# Supplementary Note: Sequential Edits to a Nanobody Against a Vibrio Ribosomal Subunit Interface Protein

## The site and the starting design

The target is the ribosomal subunit interface protein from an unclassified Vibrio species; the sequence shown may be one domain of it. The site poses a mixed chemical problem. Greasy and aromatic side chains offer a surface to bury, but serines, threonine and asparagine lie among them, and exposed strand and loop backbone also seeks hydrogen-bond partners. A binder must cover the first without leaving the second unsatisfied.

Every structure and every binding outcome below is computed; none has been measured.

Target sequence: MKITSKNIEITPSMVELIEEKVAHINHYFPYVESSTCHIVYHASYGEFDVDLNVHVEQQSFFVKHSSISFHSAVIESFHALEHKLEKNKTKHSIKHQNHHVHTDTDTDTDTDTDTDTDTDTE

Starting nanobody sequence: QVQLQESGGGLEQPGGSLRLSCATSGVIDNFLAMGWYRQAPGKQRELVATFTSVGSADYADFVEGRFTISRDNAKNTVYLQMNGLRPEDTAVYYCHAPGLDGADLRPIHYWGQGTQVTVSS

Computed backbone of the complex, before any changes:
Amino acid sequence: MKITSKNIEITPSMVELIEEKVAHINHYFPYVESSTCHIVYHASYGEFDVDLNVHVEQQSFFVKHSSISFHSAVIESFHALEHKLEKNKTKHSIKHQNHHVHTDTDTDTDTDTDTDTDTDTE
Amino acid sequence: QVQLQESGGGLEQPGGSLRLSCATSGVIDNFLAMGWYRQAPGKQRELVATFTSVGSADYADFVEGRFTISRDNAKNTVYLQMNGLRPEDTAVYYCHAPGLDGADLRPIHYWGQGTQVTVSS
């Protein structure tokens, strides 16, 4: 992930936090092609803006979160990004895999007894 | 341990000048900025000027170009040059340095004890 900033010097501790979250993103969303993090500090009111932008194929996902806590701004931005990527992951997985892993249990049962389930609900 | 010490306050006439100084002892982890706040009796503490770790300065609107914040990097000291003083500038002026504490990156705020600025009416 490329990290840029305005009005703040990015320290090793800040990089460590961000890279920890990036590692989580890359583990669960390996199809992310590029990502950027832009950080702005507003000294007049003591707030941090954390903007994340990721590219997946022909789509971009953008999130922004602000907080007086640097840690909270980072965490909340990555949480929002993960949420957007989860929604896209479902669509992406269906289109790329061509078969349903769980339907490989394709139990013979789904044709024999499907009518039974509605009598059991009561 | 980090301490901030202000100096340079005093009594002045309208239109006069004062120069405030804030010296820092110790090392501020993840240094973000240094600046000045003021508090008049019965009012909330308000920002006057701030100077970021990357050299950007910001001023409150009421400063109206009359004050200038500057930094001596070698001495880790911040100054507030106050010109065109008005009776409404009468307040205790506090040095402020925000930072982030350690690996947790928690907000931490260092404050001086304050220096009195009094502008006669």

Binder numbering runs sequentially along the chain shown, not by an antibody scheme. In the starting model, binder Leu32 (CDR1) covers target Ile8, Tyr41 and Phe48, while Leu100 and Leu105 (CDR3) cover a patch that includes Met14, Leu17 and Phe70. In CDR2, Thr50 meets Ala43, and Thr52, Val54 and Ser56 gather around Asn7. Framework Leu47 rests on Ser44, and Pro107 (CDR3) on Ser69. This design is the first template.

## G102E/R106E

On a quick pass, G102E/R106E is predicted to help binding. Both positions are in CDR3, and neither Gly102 nor Arg106 has a steady target contact beforehand. In the variant, Glu102 hydrogen-bonds to target Ser13 and Glu106 to target Ser69; binder Asp58 also gains a hydrogen bond to Ser44. Carboxylates plausibly suit these hydroxyl-bearing residues, but the edits arrive together and cannot be credited separately. Both enter the template.

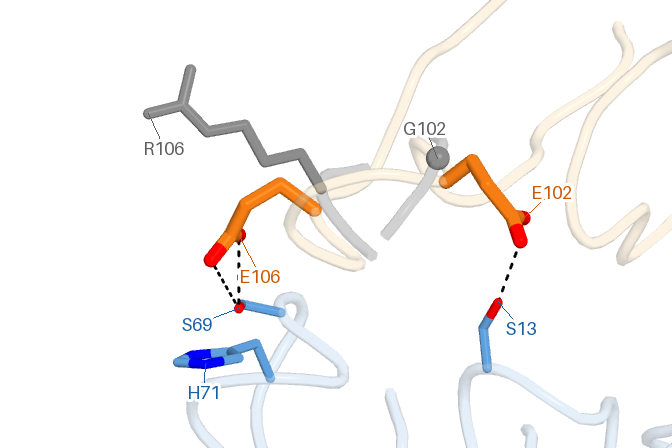
G102E/R106E in close-up, with the old side chains gray, the new ones orange, and target residues Ser13, Ser69 and His71 blue. Only one of the repeated predictions is pictured each time, with dashes for its possible hydrogen bonds; the text goes by what most predictions agree on, which may be fewer bonds.

## T52V/S56T

T52V/S56T makes predicted binding much weaker. Both residues are in CDR2, where the starting model has Thr52 against target Asn7 and Ser56 hydrogen-bonded to it. The variant yields no interface that the prediction settles on, so its new contacts cannot be read. Valine lacks threonine's hydroxyl and may be a poorer neighbor for polar Asn7, though the pair does not show which edit matters. The template stands.

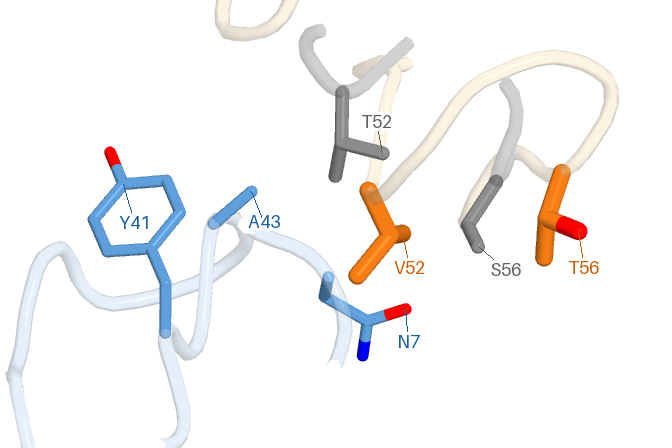
T52V/S56T laid onto the earlier design's pose, with target residues Asn7, Tyr41 and Ala43.

## P107Q

If P107Q goes ahead, the template is predicted to be outperformed as a binder of the target. Pro107, late in CDR3, only touches target Ser69. Gln107 instead lies against Tyr41 and Phe48, hydrogen-bonds to Tyr41, and reaches the backbone of Gly46 and Ile68 with its side chain. The Asp58 hydrogen bond to Ser44 disappears. The likely advantage is glutamine's polar amide, which proline lacks. As a single edit, P107Q earns the gain itself, and it is carried forward.

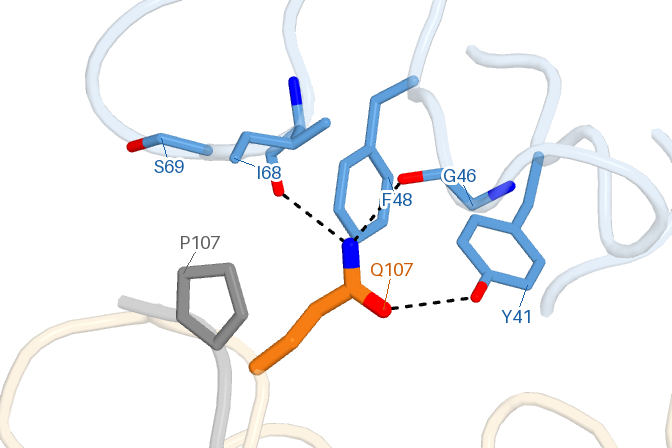
P107Q in close-up, with target residues Tyr41, Gly46, Phe48, Ile68 and Ser69.

## E102G/Q107N

The predicted outcome of E102G/Q107N is a large loss of binding to the target. In the template, Glu102 contacts and hydrogen-bonds to target Thr11 and Ser13, while Gln107 bridges Tyr41, Phe48 and the backbone of Gly46 and Ile68. The variant has no dependable modelled pose. Glycine has no side chain to replace the carboxylate, and asparagine is shorter than glutamine; either shortfall could contribute, but the pair does not separate them. Neither edit is kept.

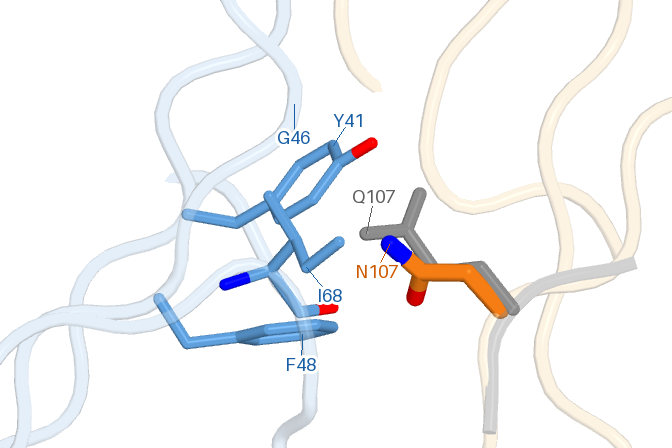
Q107N laid onto the earlier design's pose, with target residues Tyr41, Gly46, Phe48 and Ile68.

## T52L/P98Q

A quick pass on T52L/P98Q suggests, as a prediction, that it hurts binding badly. Thr52 (CDR2) touches target Asn7 and hydrogen-bonds to its backbone; Pro98 (CDR3) is only marginally near Tyr41. Leu52 spreads over Asn7, Tyr41 and Ala43 but loses that hydrogen bond, while Gln98 gains one to Tyr41. Elsewhere, Asn30 and Ser53 pick up contacts, but Thr50 leaves Ala43 and Gln107 loses its hydrogen bond to Tyr41. The added greasy contact apparently does not compensate, although the edits remain unseparated. The template is unchanged.

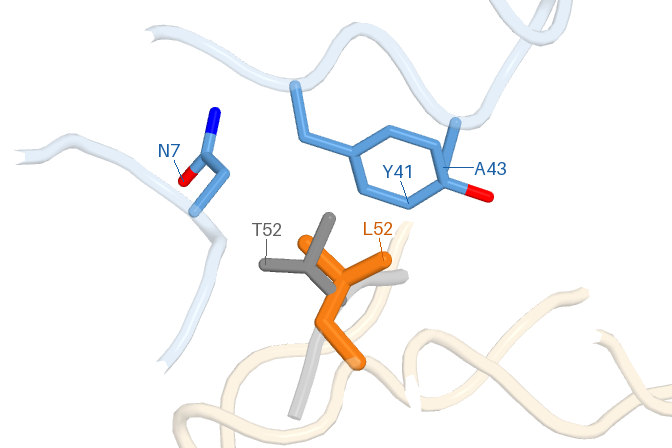
T52L in close-up, with target residues Asn7, Tyr41 and Ala43.

## S56T

S56T makes predicted binding no different. Ser56 (CDR2) sits at the margin of target Asn7 in the template, and Thr56 forms a hydrogen bond to it. Both side chains carry a hydroxyl, which may be why the swap is tolerated. The result also shifts suspicion for the earlier T52V/S56T loss toward T52V, with the caution that the template has since changed. Serine stays.

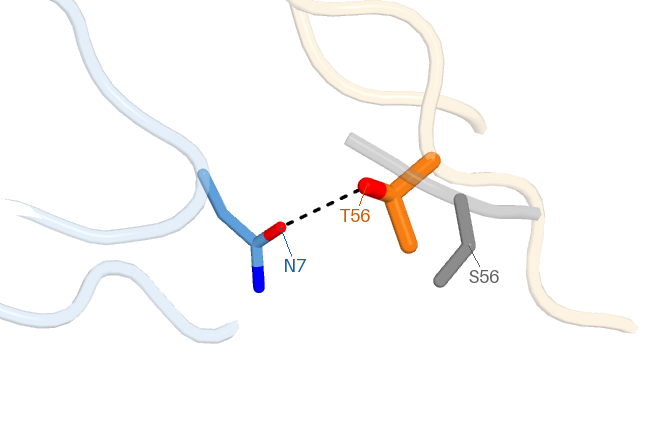
S56T in close-up, with target residue Asn7.

## L100F/A103V

If L100F/A103V goes ahead, the new variant is predicted to be the better binder of the target. Both positions are in CDR3. Leu100 rests on target Met14 in the template; Phe100 keeps that contact and adds Phe48 and Phe70. Residue 103 has no steady target contact before or after. Nearby, Leu105 trades Met14 for His71, and Glu106 now touches Ser69. A broader aromatic surface probably suits this hydrophobic patch, but A103V is not tested separately. Both edits are carried forward.

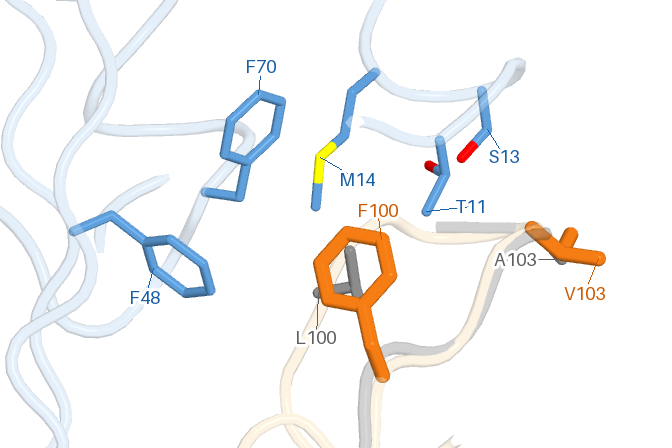
L100F/A103V in close-up, with target residues Thr11, Ser13, Met14, Phe48 and Phe70.

## A33S/L105V

The predicted outcome of A33S/L105V is a large loss of binding to the target. Ala33 (CDR1) lies at the fringe of target Tyr41 and Ala43, whereas Leu105 (CDR3) is buried against Ser13, Leu17, Phe70 and His71. No reliable interface emerges for the variant. Valine is smaller than leucine and may fill this space less well, but a contribution from A33S cannot be excluded. The template remains.

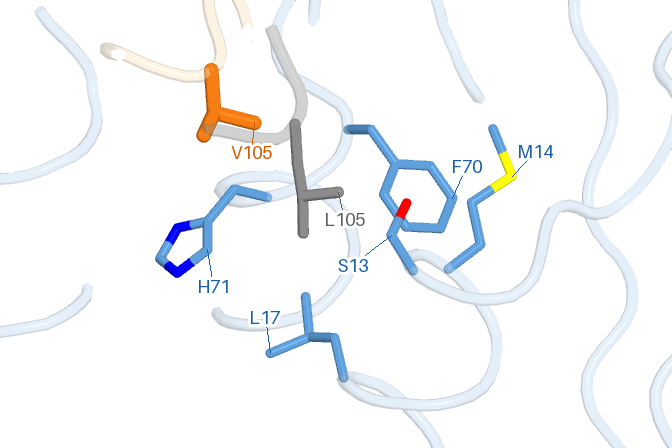
L105V laid onto the earlier design's pose, with target residues Ser13, Met14, Leu17, Phe70 and His71.

## V54I

On a quick pass, V54I is predicted to hurt binding severely. Val54 (CDR2) nestles against target Asn7 and Ile8, and with isoleucine the modelled complex no longer holds together convincingly. The edit adds only one methylene group, so the space here may be tight. Because V54I is a lone edit, the loss belongs to it. Valine is retained.

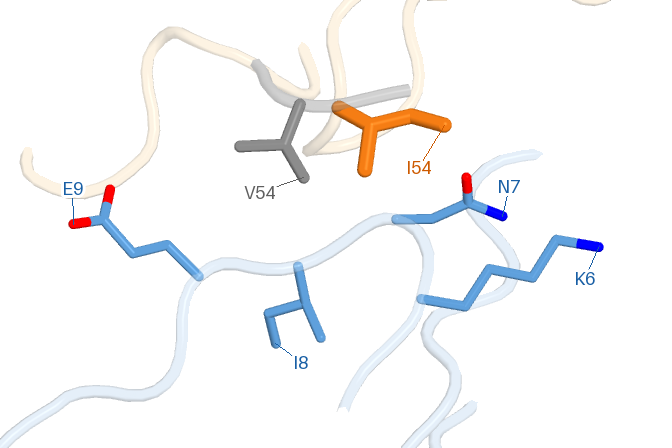
V54I laid onto the earlier design's pose, with target residues Lys6, Asn7, Ile8 and Glu9.

## S56T/D104T

S56T/D104T makes predicted binding much weaker. Ser56 (CDR2) grazes target Asn7, and Asp104 (CDR3) comes only marginally near His71. The variant gives no pose worth interpreting. S56T is neutral by itself on the previous template, which points toward D104T, but the contacts offer no clear reason for so large an effect. Neither edit is adopted.

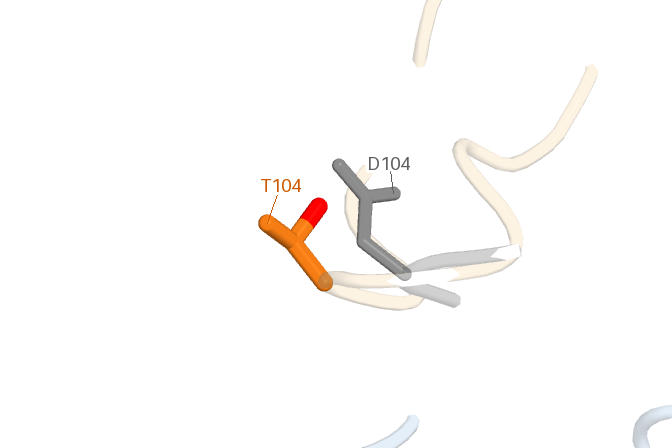
D104T in close-up, with no target residue close enough to be drawn.

## F100V/E102H

If F100V/E102H goes ahead, the template is predicted to remain the better binder of the target, by a wide margin. In CDR3, Val100 keeps Met14 but gives up target Phe48 and Phe70. His102 loses the glutamate side chain's contacts with Thr11 and Ser13, leaving a hydrogen bond from its own backbone to Ser13. Leu105 regains Met14 but leaves His71, and contacts from Glu106 to Ser69 and Gln107 to Tyr41 also go. Valine's smaller, non-aromatic surface is a plausible part of the loss, with E102H's share unresolved. The template is kept.

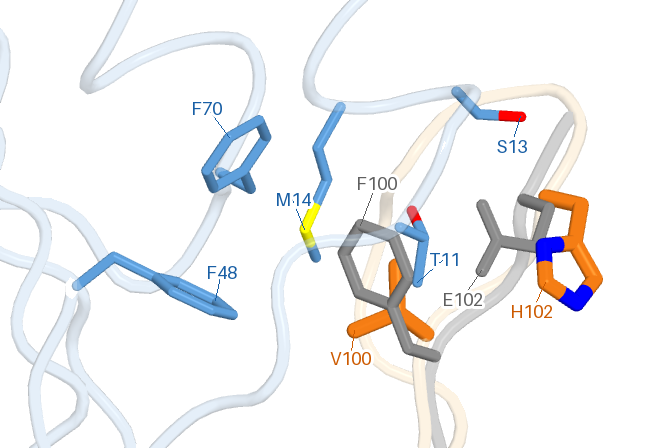
F100V/E102H in close-up, with target residues Thr11, Ser13, Met14, Phe48 and Phe70.

## L105Y/Q107L

The predicted outcome of L105Y/Q107L is a large loss of binding to the target. Both CDR3 residues hold important places in the template: Leu105 in the Ser13, Leu17, Phe70 and His71 pocket, and Gln107 across Tyr41, Phe48 and the backbone of Gly46 and Ile68. The prediction finds no stable arrangement for the variant. Leucine at 107 cannot supply glutamine's hydrogen bonds, a likely cost, while the effect of the larger Tyr105 is not isolated. Both edits are dropped.

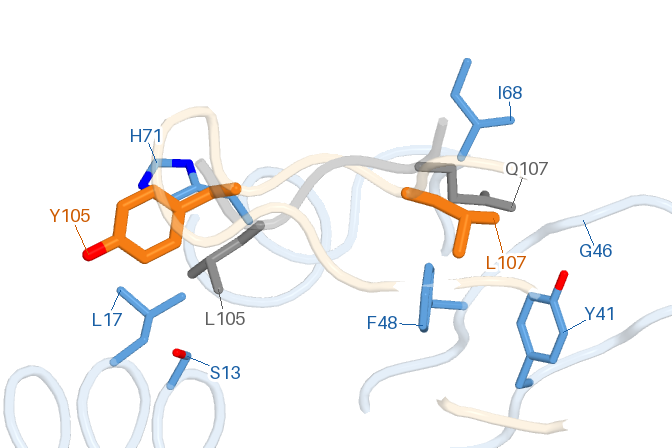
L105Y/Q107L in close-up, with target residues Ser13, Leu17, Tyr41, Gly46, Phe48, Ile68 and His71.

## G55H/L105F

A quick pass on G55H/L105F points to a severe predicted loss of binding. Gly55 (CDR2) skirts target Asn7, and Leu105 again occupies its CDR3 pocket. With both replaced, the binding mode becomes unreliable. Phenylalanine is bulkier than leucine and histidine far bulkier than glycine, so crowding at either place is possible. The template does not change.

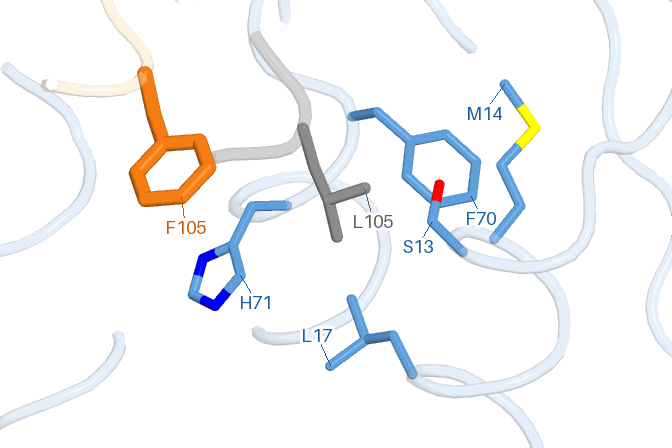
L105F laid onto the earlier design's pose, with target residues Ser13, Met14, Leu17, Phe70 and His71.

## D104T

D104T makes predicted binding much weaker. This time Asp104 (CDR3) changes alone, so the loss is its own. Yet it lies only at the edge of target His71, and the variant's interface cannot be trusted for comparison. The contacts do not explain the sensitivity; an effect within the CDR3 loop is possible but not shown. Aspartate stays.

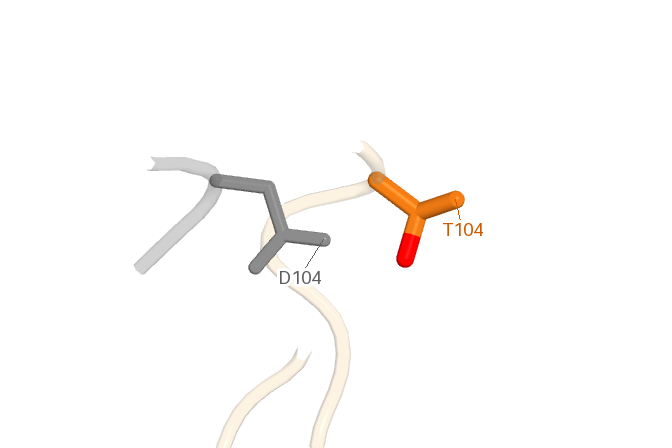
D104T laid onto the earlier design's pose, with no target residue close enough to be drawn.

## F31L

If F31L goes ahead, the template is predicted to be matched as a binder of the target. Residue 31 (CDR1) has no steady target contact as either phenylalanine or leucine, consistent with a neutral result. Small shifts appear elsewhere: Glu102 hydrogen-bonds to the backbone of target Ser13, and Leu105 forms a backbone-to-backbone hydrogen bond with Phe70. Neither brings a predicted gain, and phenylalanine is kept.

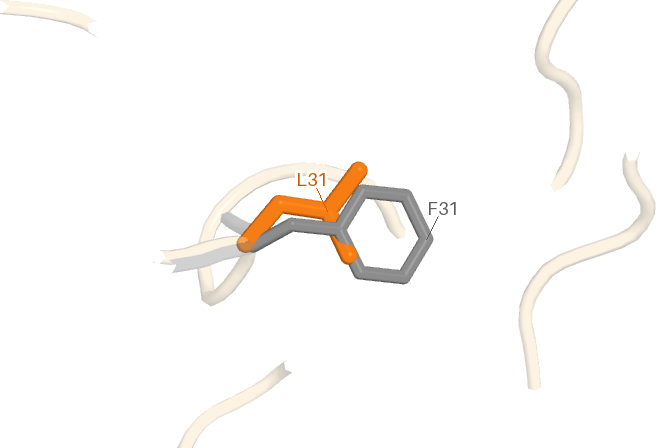
F31L in close-up, with no target residue close enough to be drawn.

## T52N/E106R

The predicted outcome of T52N/E106R is a large loss of binding to the target. Thr52 (CDR2) touches target Asn7 and Tyr41 and hydrogen-bonds to the Asn7 backbone; Glu106 (CDR3) contacts and hydrogen-bonds to Ser69. The variant lacks a credible pose. Asparagine is polar, so polarity alone evidently does not guarantee a fit at 52, while E106R reverses the charge. The two effects cannot be divided. The template survives intact.

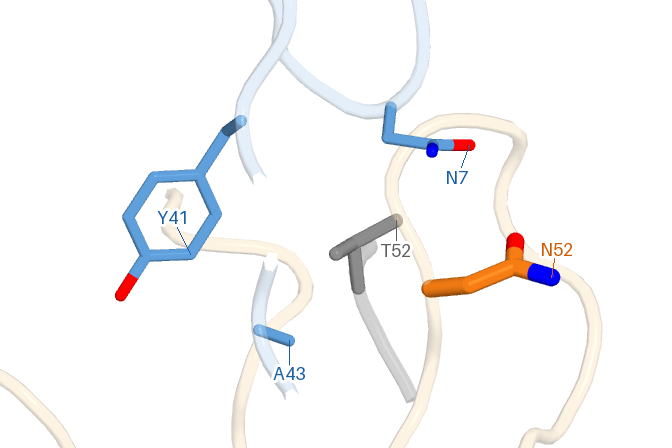
T52N laid onto the earlier design's pose, with target residues Asn7, Tyr41 and Ala43.

## The final design

The best design overall carries L100F, G102E, A103V, R106E and P107Q, and is predicted to bind far better than the starting nanobody.

Final nanobody sequence: QVQLQESGGGLEQPGGSLRLSCATSGVIDNFLAMGWYRQAPGKQRELVATFTSVGSADYADFVEGRFTISRDNAKNTVYLQMNGLRPEDTAVYYCHAPGFDEVDLEQIHYWGQGTQVTVSS

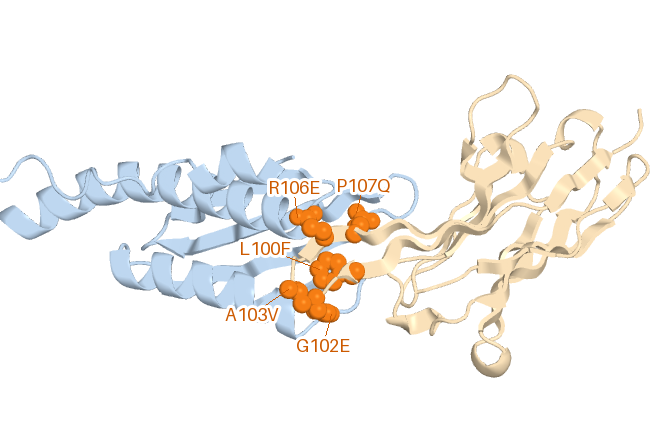
The whole final complex, with the target pale blue, the binder pale orange, and side chains that differ from the start shown as orange spheres.

## What this target wants from a binder

The predictions favor a CDR3 that pairs hydrophobic cover with well-placed polar groups. Position 100 favors a broad aromatic over Met14, Phe48 and Phe70, and position 105 favors leucine; valine, tyrosine and phenylalanine all accompany losses there, though always beside another edit. Glutamate is favored at 102, near Thr11 and Ser13, and at 106, near Ser69, with their separate contributions unresolved. Glutamine at 107 has the clearest support, since its gain comes from a single edit; asparagine and leucine there appear only in losing pairs.

In CDR2, the predictions favor keeping Thr52 beside Asn7 and Tyr41, although its replacements are never tested alone, and keeping Val54, where even isoleucine is costly. Serine and threonine look interchangeable at 56, as do phenylalanine and leucine at 31. Leu32, Leu47 and Thr50 support the modelled interface but are never varied. The main things to avoid are enlarging residue 54, trading away the polar reach of Gln107, and replacing Asp104 with threonine merely because it seems far from the target.